User: A binder must shield a target's oily side chains from water without stranding the charged ones among them. How does that play out on this largely helical site of a TetR family regulatory protein from Clostridium?

The target sequence: MRETNLSEDKKHNIIYASIDEFSEKGYSKASTNTIMKNAGVSKGLIFHYFGNKKNLYIYIVQYTCDRMSQFLSLNTLKGKYDVFELITDILVRKVQIAYEHPKMYMLIFDAFYNTPDEVKEEFNNKAANIKNSTITMLKDKIDTSKFREDIEYEKAVHLIYVFIEAMTSKHIDAFRSRPDKGLSQIDMLLEELKSYIDILKKGAYESKS

The starting 64-residue minibinder: MEELIRKYMKRAERLRRSGNEDSVDELLVVALVLNRLMTLYYIEKVDGDDGDSSSLSAFFFFFF

In silico complex, binder last:
Amino acid sequence: MRETNLSEDKKHNIIYASIDEFSEKGYSKASTNTIMKNAGVSKGLIFHYFGNKKNLYIYIVQYTCDRMSQFLSLNTLKGKYDVFELITDILVRKVQIAYEHPKMYMLIFDAFYNTPDEVKEEFNNKAANIKNSTITMLKDKIDTSKFREDIEYEKAVHLIYVFIEAMTSKHIDAFRSRPDKGLSQIDMLLEELKSYIDILKKGAYESKS
Amino acid sequence: MEELIRKYMKRAERLRRSGNEDSVDELLVVALVLNRLMTLYYIEKVDGDDGDSSSLSAFFFFFF
């Protein structure tokens, strides 16, 4: 009983010291000596359980993905939803998680944005698995009866995603080039996006007469 | 950047709590802007243009 509690405390300390170090330094610059010191454990304990820095990083990235999936809690959604409302809910939850758990978010962001070469294949497979799992879960949540009968709803969903991502990327990048126009630029972007969303809704849901 | 993110976080929370049917489309648009601002914020934190920003945006959308 006492060893179980100590082992759980040591494991917790290693995990969160690793999240701190990897999120701050990235994989290449992260120091297992710093992780050891901050977790209050021997270097031998880390190498005994994880083998090396690479294996530790793989474990910590997986642990963090699992935690962020728990925070997202898509499996608690019941019933079928309008696709635009579902996307909205997911986007809001994602931003809240990034705001509330910045170190975990940073770790995952860096892991998949700047993937180290020695884990490239494994993390590409991990990304594909997460994508497929998320798509499957979302398919169970979409109210497909709202779509026009003359289209494949999966293609409509994909187009909605691609368009929205591309348009916000384009407009935000334009904002970065002219930051002195601040809030008024963003408000104009919001109105423009609402117009495009209306077009997408009509195209996906309404049959022409 | 951080102040803009905080401002639109508060706007999103207000829109979400209202539950107004007319505010659903505004909430979607605000959430899209917020997600892009967060992406730009983290791109600056990793201090690199080596990454694939289009792949990253798609990944973070379905990552959750």
């Amino acid at each position: 009983m006492r060893e179980t509690n100590l082992s759980e405390d040591k494991k917790h300390n290693i995990i969160y010291a690793s999240i701190d170090e990897f999120s701050e330094k990235g994989y290449s610059k992260a120091s297992t000596n710093t992780i050891m010191k901050n977790a209050g454990v021997s270097k031998g304990l880390i190498f005994h359980y994880f083998g090396n820095k690479k294996n530790l990083y793989i474990y910590i990235v997986q642990y963090t993905c699992d935690r962020m999936s728990q925070f997202l809690s898509l499996n608690t959604l019941k019933g079928k939803y309008d696709v635009f409302e579902l996307i909205t809910d997911i986007l809001v939850r994602k931003v809240q998680i990034a705001y509330e758990h910045p170190k975990m978010y940073m770790l995952i962001f860096d892991a998949f944005y700047n993937t180290p070469d020695e884990v490239k294949e494994e993390f590409n497979n991990k990304a594909a698995n997460i994508k497929n799992s998320t798509i499957t879960m979302l398919k169970d949540k979409i109210d497909t009866s709202k779509f026009r009968e003359d289209i494949e709803y999966e293609k409509a969903v994909h187009l909605i995603y691609v368009f929205i991502e591309a348009m916000t990327s384009k407009h935000i990048d334009a904002f970065r080039s002219r930051p002195d126009k601040g809030l008024s630029q963003i408000d104009m972007l919001l109105e423009e996006l609402k117009s495009y969303i209306d077009i997408l809704k009509k195209g996906a849901y309404e049959s022409k007469s | 950047m951080e102040e803009l993110i905080r401002k639109y976080m508060k706007r999103a929370e207000r829109l979400r709590r209202s539950g107004n049917e007319d505010s659903v489309d505004e909430l979607l648009v605000v959430a899209l802007v917020l997600n892009r601002l967060m992406t730009l914020y983290y791109i600056e934190k990793v201090d690199g243009d080596d990454g694939d920003s289009s792949s990253l945006s798609a990944f973070f959308f379905f990552f959750f």

Reply: The binder lays three helices against the target, with helix 2 supplying much of the contact. All structures and binding effects here, however plausible, are computed rather than measured. Each candidate carries mutations to the best binder so far, called the parent sequence.

User: Would Tyr8 to Phe, Asn35 to Asp and Leu40 to Ala raise or lower binding?

Reply: Neither; predicted binding is about the same, so the parent sequence stays. Phe8 lacks the hydroxyl that bonds to target Asp187, while Asp35 trades a hydrogen bond to the target's Leu91 backbone for a salt bridge with its Lys94. Ala40 still meets target Ile172. The pose shifts, and gains may offset losses.

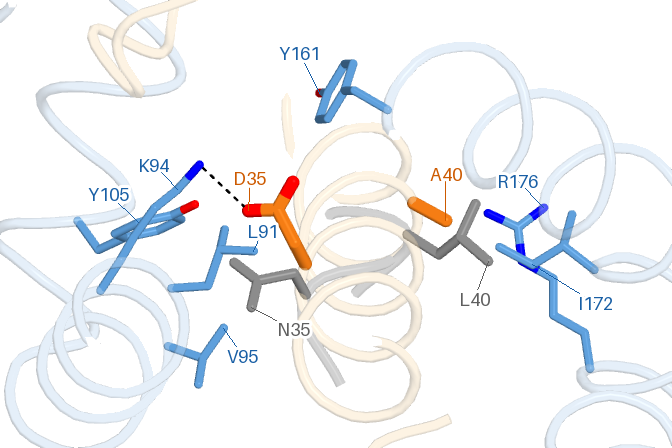
Asn35 to Asp and Leu40 to Ala, with old side chains gray, new ones orange, and target residues including Leu91, Lys94 and Ile172 blue. Each close-up shows one of several predicted models, with close polar atoms joined by dashes; the text counts only contacts that most of the models share.

User: Do Leu27 to Phe, Val30 to Ala and Phe59 to Leu leave binding intact?

Reply: No, predicted binding is severely impaired, with no reliable placement of the binder. In the parent sequence, Leu27 rests on target Thr88 and Val92, Val30 grazes target Leu190, and Phe59 meets target Phe112. A ring at 27 might crowd helix 2, but its effect is not isolated.

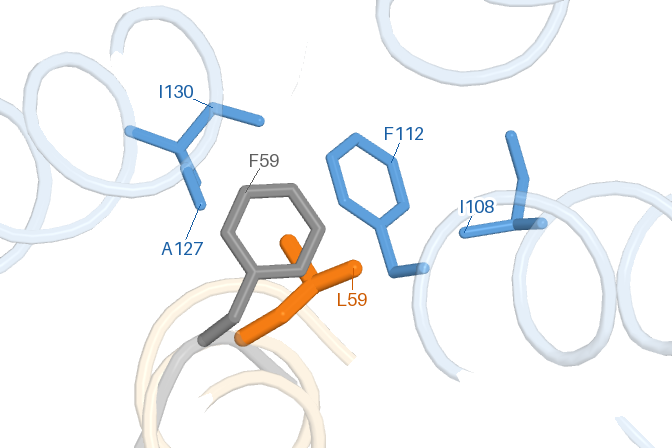
Phe59 to Leu, with target Ile108, Phe112, Ala127 and Ile130.

User: Classify Asp25 to Val, Ala31 to Leu and Lys45 to Trp: enhancing, neutral or detrimental?

Reply: Strongly detrimental in the prediction, which yields no trustworthy complex. Valine cannot keep Asp25's salt bridge to target Lys201, and the other mutations add bulk where helix 2 already touches target Leu91 and Met106. Either lost charge or crowding could matter.

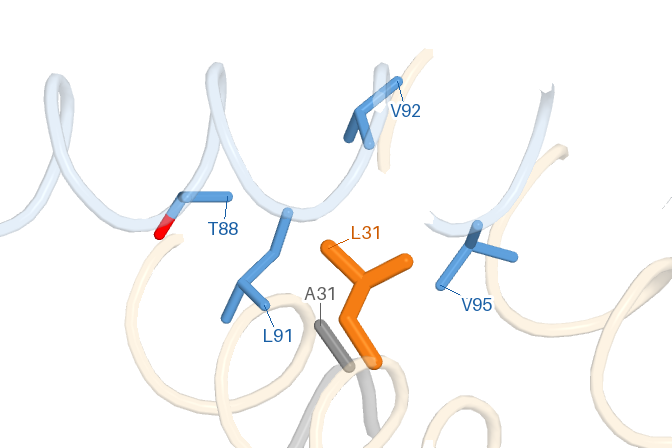
Ala31 to Leu, with target Thr88, Leu91, Val92 and Val95.

User: Do Asn35 to Val, Gly51 to Leu and Phe59 to Val damage the interface?

Reply: No, binding is expected to hold, though this candidate is not adopted. Val35 gives up the bond to target Leu91 and meets target Thr168, while loop residue Leu51 reaches target Tyr113, Asn114 and Arg176. Val59 still touches target Phe112, suggesting that 59 needs no ring.

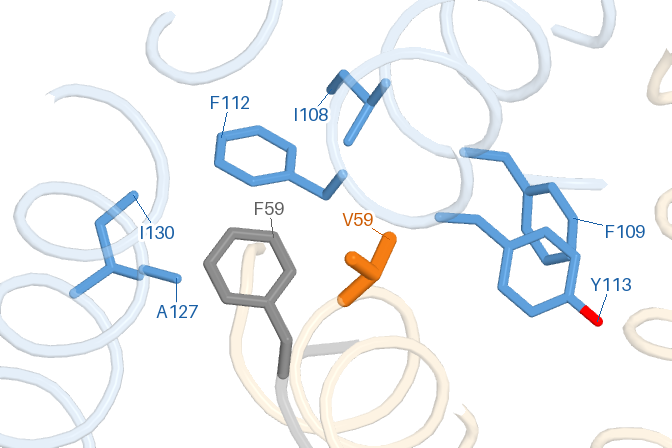
Phe59 to Val, with target residues including Phe109, Phe112 and Ile130.

User: Do Leu32 to Ile, Val46 to Thr and Phe62 to Ile favor binding or disfavor it?

Reply: Neither, by prediction, so the parent sequence stands. Ile32 keeps target Ile164 and swaps target Leu91 for Thr168. The more polar Thr46 retains only target Phe109 from valine's broad patch, and Ile62 moves from target Ile130 and Lys131 to Phe112 and Ala127. The new packing may compensate for the old.

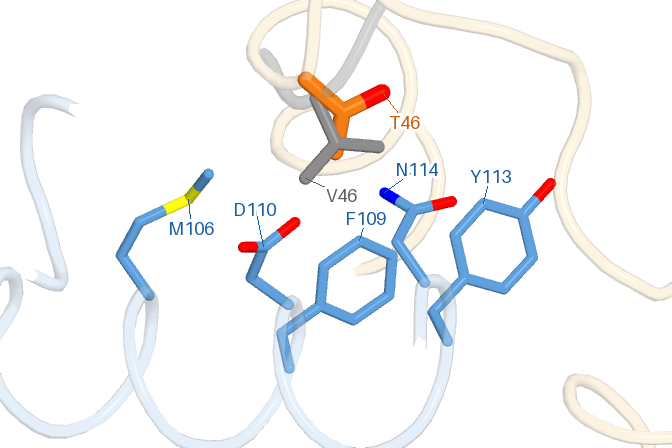
Val46 to Thr, with target residues including Met106, Phe109 and Tyr113.

User: Verdict on Tyr8 to Ile, Phe61 to Met and Phe63 to Leu?

Reply: Neutral as modelled, and not carried forward. Ile8 keeps only target Ile186. In helix 3, Met61 loses target Tyr161, and Leu63 loses target Met68 and Ile108. The contacts do not explain why this costs so little.

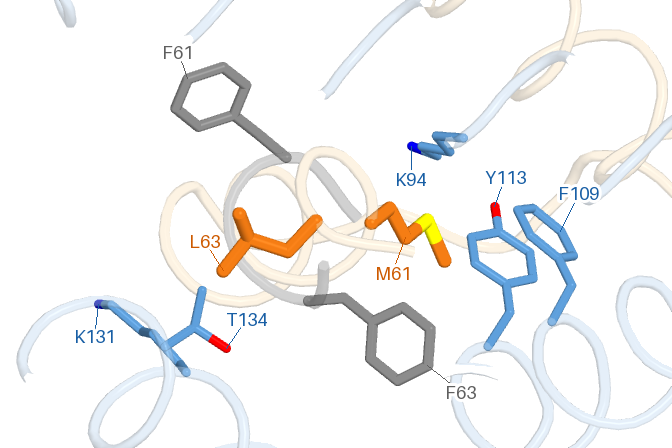
Phe61 to Met and Phe63 to Leu, with the old binder overlaid on the new pose near target Lys94, Lys131 and Thr134.

User: Should Val29 to Trp, Val46 to Asn and Phe62 to Tyr raise or lower binding?

Reply: Lower it sharply, the prediction says, with no dependable pose. Binder Val29 nestles against target Leu190, Leu193 and Lys194, where tryptophan may not fit. Asn46 and Tyr62 also add polarity at packing positions, so the cause is uncertain.

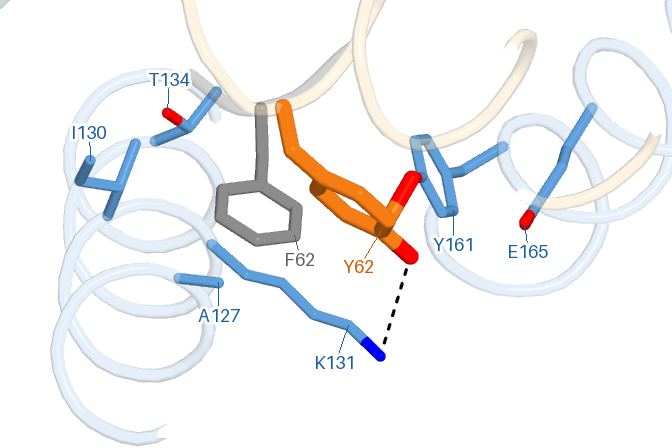
Phe62 to Tyr, with target residues including Ile130, Lys131 and Tyr161.

User: Does binding survive Glu21 to Gln, Leu34 to Pro and Phe60 to Val?

Reply: No, it is predicted to suffer badly, and no convincing complex emerges. Binder Glu21 has no steady partner, but Leu34 lies on target Val95 and Phe60 on target Phe109. Proline, lacking a backbone amide hydrogen, may disrupt helix 2, while valine shortens the reach of position 60.

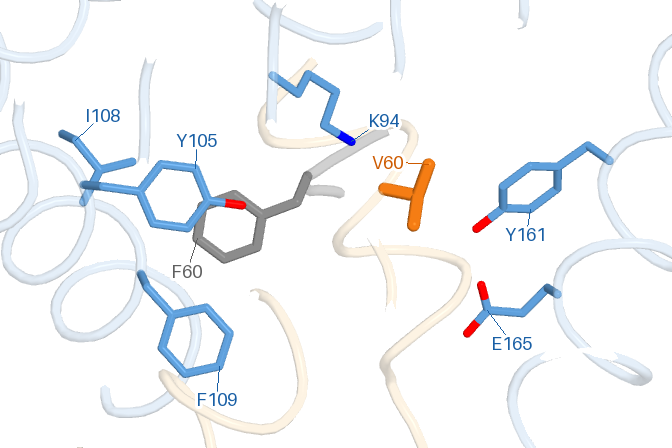
Phe60 to Val, with target residues including Lys94, Ile108 and Phe109.

User: How would you classify Arg16 to Leu, Leu28 to Ser and Leu56 to Met?

Reply: Highly detrimental to computed affinity, leaving the pose unresolved. Binder Leu28 sits among target Phe84, Thr88 and Ile197, a mostly oily patch that small, polar serine probably fills poorly. Leu16 also cannot keep arginine's hydrogen bond to target Gln96, and Met56 alters the side chain facing target Tyr113.

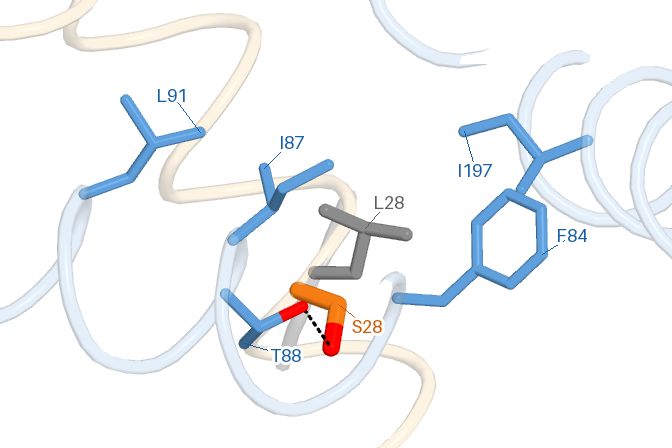
Leu28 to Ser, with target residues including Phe84, Thr88 and Ile197.

User: Is the interface harmed by Lys7 to Phe, Leu34 to Trp and Leu40 to Ile?

Reply: Yes, modelled binding suffers. Phe7 gains packing against target Leu183 and Ile186, Trp34 spans target Val95 and Ala98, and Ile40 keeps target Ile172. But the pose shifts, parting binder Leu4 from target Leu183 and binder Leu28 from target Ile197. The added bulk may displace the binder.

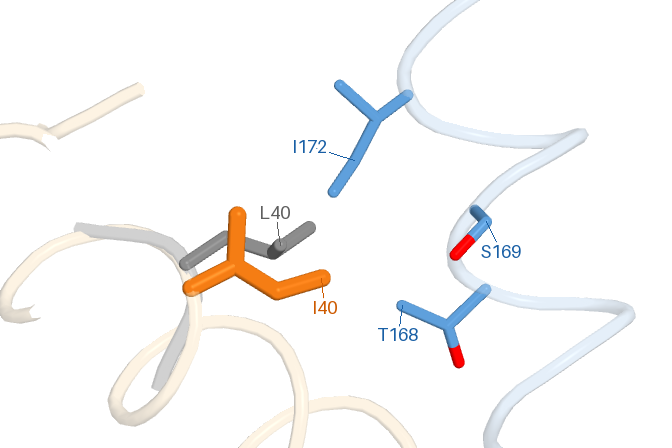
Leu40 to Ile, with the old binder overlaid on the new pose beside target Thr168, Ser169 and Ile172.

User: Is binding favored or disfavored by Glu21 to Thr, Val30 to Asn and Gly48 to Trp?

Reply: Disfavored, as computed. Loop residue Trp48 newly reaches target Tyr113 and Arg176, while Thr21 and Asn30 have no stable partners. The binder shifts, losing packing from its Tyr8 to target Ile186 and from its Val33 to target Leu189, which may outweigh the gain.

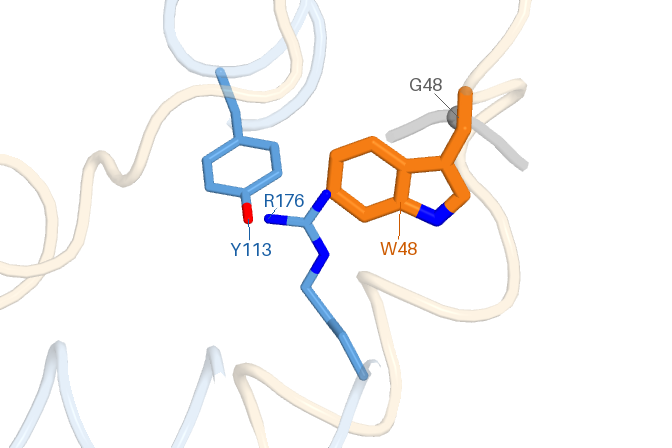
Gly48 to Trp, with target Tyr113 and Arg176.

User: Your verdict on Val33 to Leu, Asn35 to Trp and Leu37 to Val?

Reply: Detrimental, by prediction. Leu33 only skims target Leu189 and Leu190, where valine packs. Trp35 adds contact with target Lys94 and Tyr105 but forfeits the bond to target Leu91. Asp35 and Val35 lose that bond in neutral candidates, so bulk at 35 or poorer fit at 33 seems the likelier cause. Position 37 has no steady contact either way.

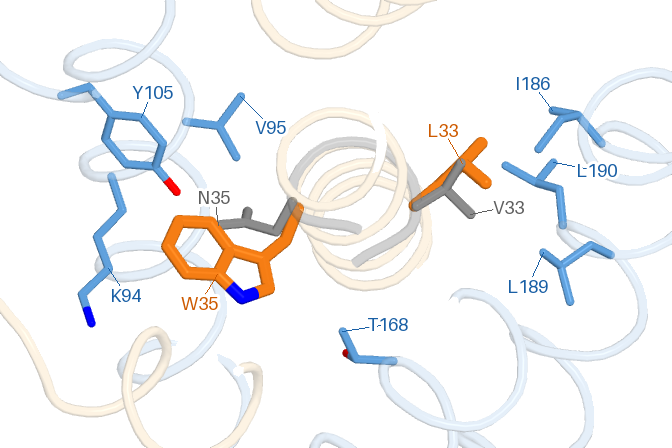
Asn35 to Trp and Val33 to Leu, with target residues including Lys94, Tyr105, Leu189 and Leu190.

User: Would Leu32 to Ile, Thr39 to Phe and Phe62 to Trp raise or lower binding?

Reply: Raise it, the prediction indicates, and this candidate becomes the parent sequence. Phe39 presses against target Phe109, which threonine hardly reaches. Trp62 leaves target Ile130 and Lys131 for Tyr161 and Ile164, while Ile32 keeps target Ile164 but loses target Leu91. The larger rings plausibly bury more oily surface, though no mutation is tested alone.

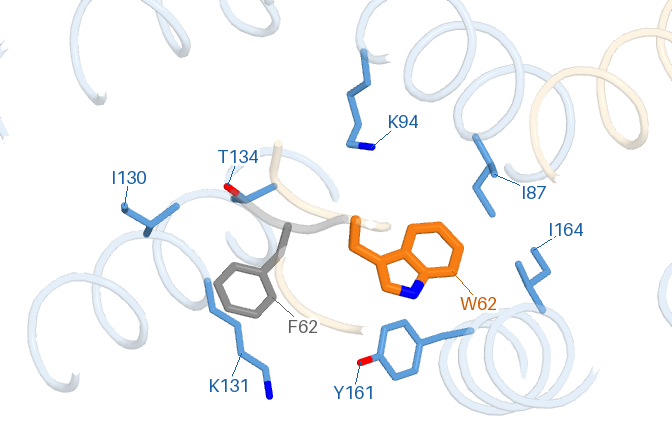
Phe62 to Trp, with target residues including Ile87, Ile130, Tyr161 and Ile164.

User: Do Val24 to Lys, Arg36 to Ile and Phe63 to Tyr leave binding intact?

Reply: Yes, and predicted binding improves, making this the parent sequence. Lys24 forms a salt bridge with target Glu85, which valine only brushes. Ile36 gives up arginine's bridge to target Asp173 and lies against target Thr168 and Phe175. Tyr63 keeps target Lys131 and Thr134, exchanging target Ile135 for Ile130. The new charge pair and packing may together outweigh the lost polar contacts.

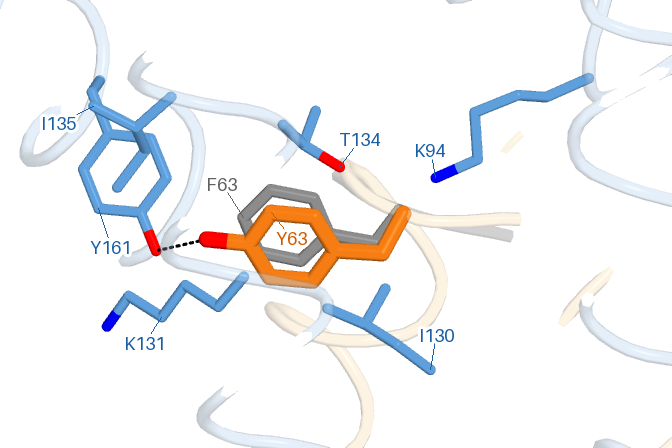
Phe63 to Tyr, with target residues including Ile130, Lys131 and Thr134.

User: Are Asp25 to Thr, Asp52 to Arg and Trp62 to Gln enhancing, neutral or detrimental?

Reply: Neutral for computed affinity, so the parent sequence stays. Thr25 replaces the salt bridge to target Lys201 with a hydrogen bond, and Arg52 remains peripheral. Gln62 loses target Ile87 and Ile164 but hydrogen-bonds to the target backbone at Tyr161 and Glu165, so polar contacts may substitute for the ring.

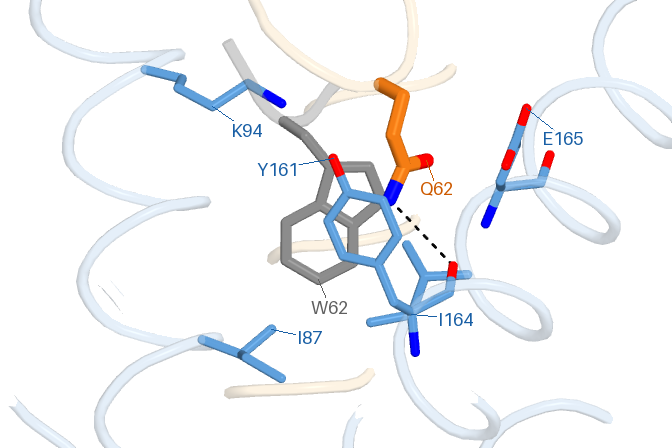
Trp62 to Gln, with target Ile87, Lys94, Tyr161, Ile164 and Glu165.

User: Which design is best overall?

Reply: The one combining Val24 to Lys, Leu32 to Ile, Arg36 to Ile, Thr39 to Phe, Phe62 to Trp and Phe63 to Tyr. Its interface is confidently modelled, and its predicted binding is far better than the start's.

Its sequence: MEELIRKYMKRAERLRRSGNEDSKDELLVVAIVLNILMFLYYIEKVDGDDGDSSSLSAFFFWYF

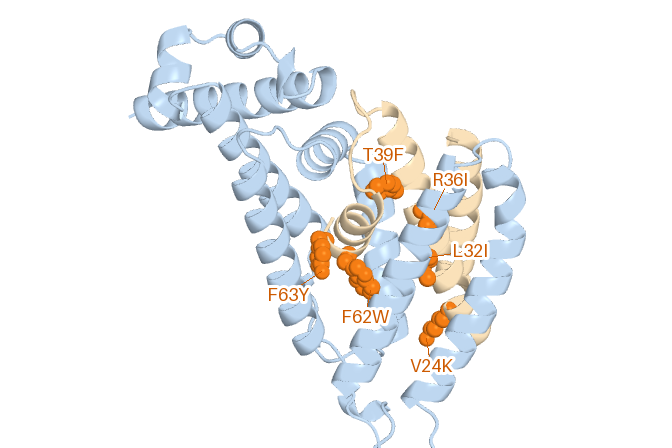
The final complex, with the target pale blue, the binder pale orange, and side chains that differ from the start as orange spheres.

User: What does this target want from a binder?

Reply: The predictions favor a hydrophobic face on helix 2. Compact side chains at binder positions 28, 29, 31, 32 and 33 cover target Phe84, Leu91, Ile164, Leu190 and Leu193. Further along, binder Ile36 meets target Phe175, and rings at 39 and 42 meet target Phe109. At the edge, binder Lys24 complements target Glu85, and a hydrogen-bond acceptor at 25 suits target Lys201.

On helix 3, the favored design sets Trp62 against target Tyr161 and Ile164, and Tyr63 against target Ile130. This helix seems more forgiving, since neutral candidates carry nonaromatic residues at 59, 61, 62 and 63.

Because mutations come in groups, the warnings are inferences: avoid extra bulk at binder positions 27, 29, 31 and 33 to 35, a small polar residue at 28, and proline within helix 2.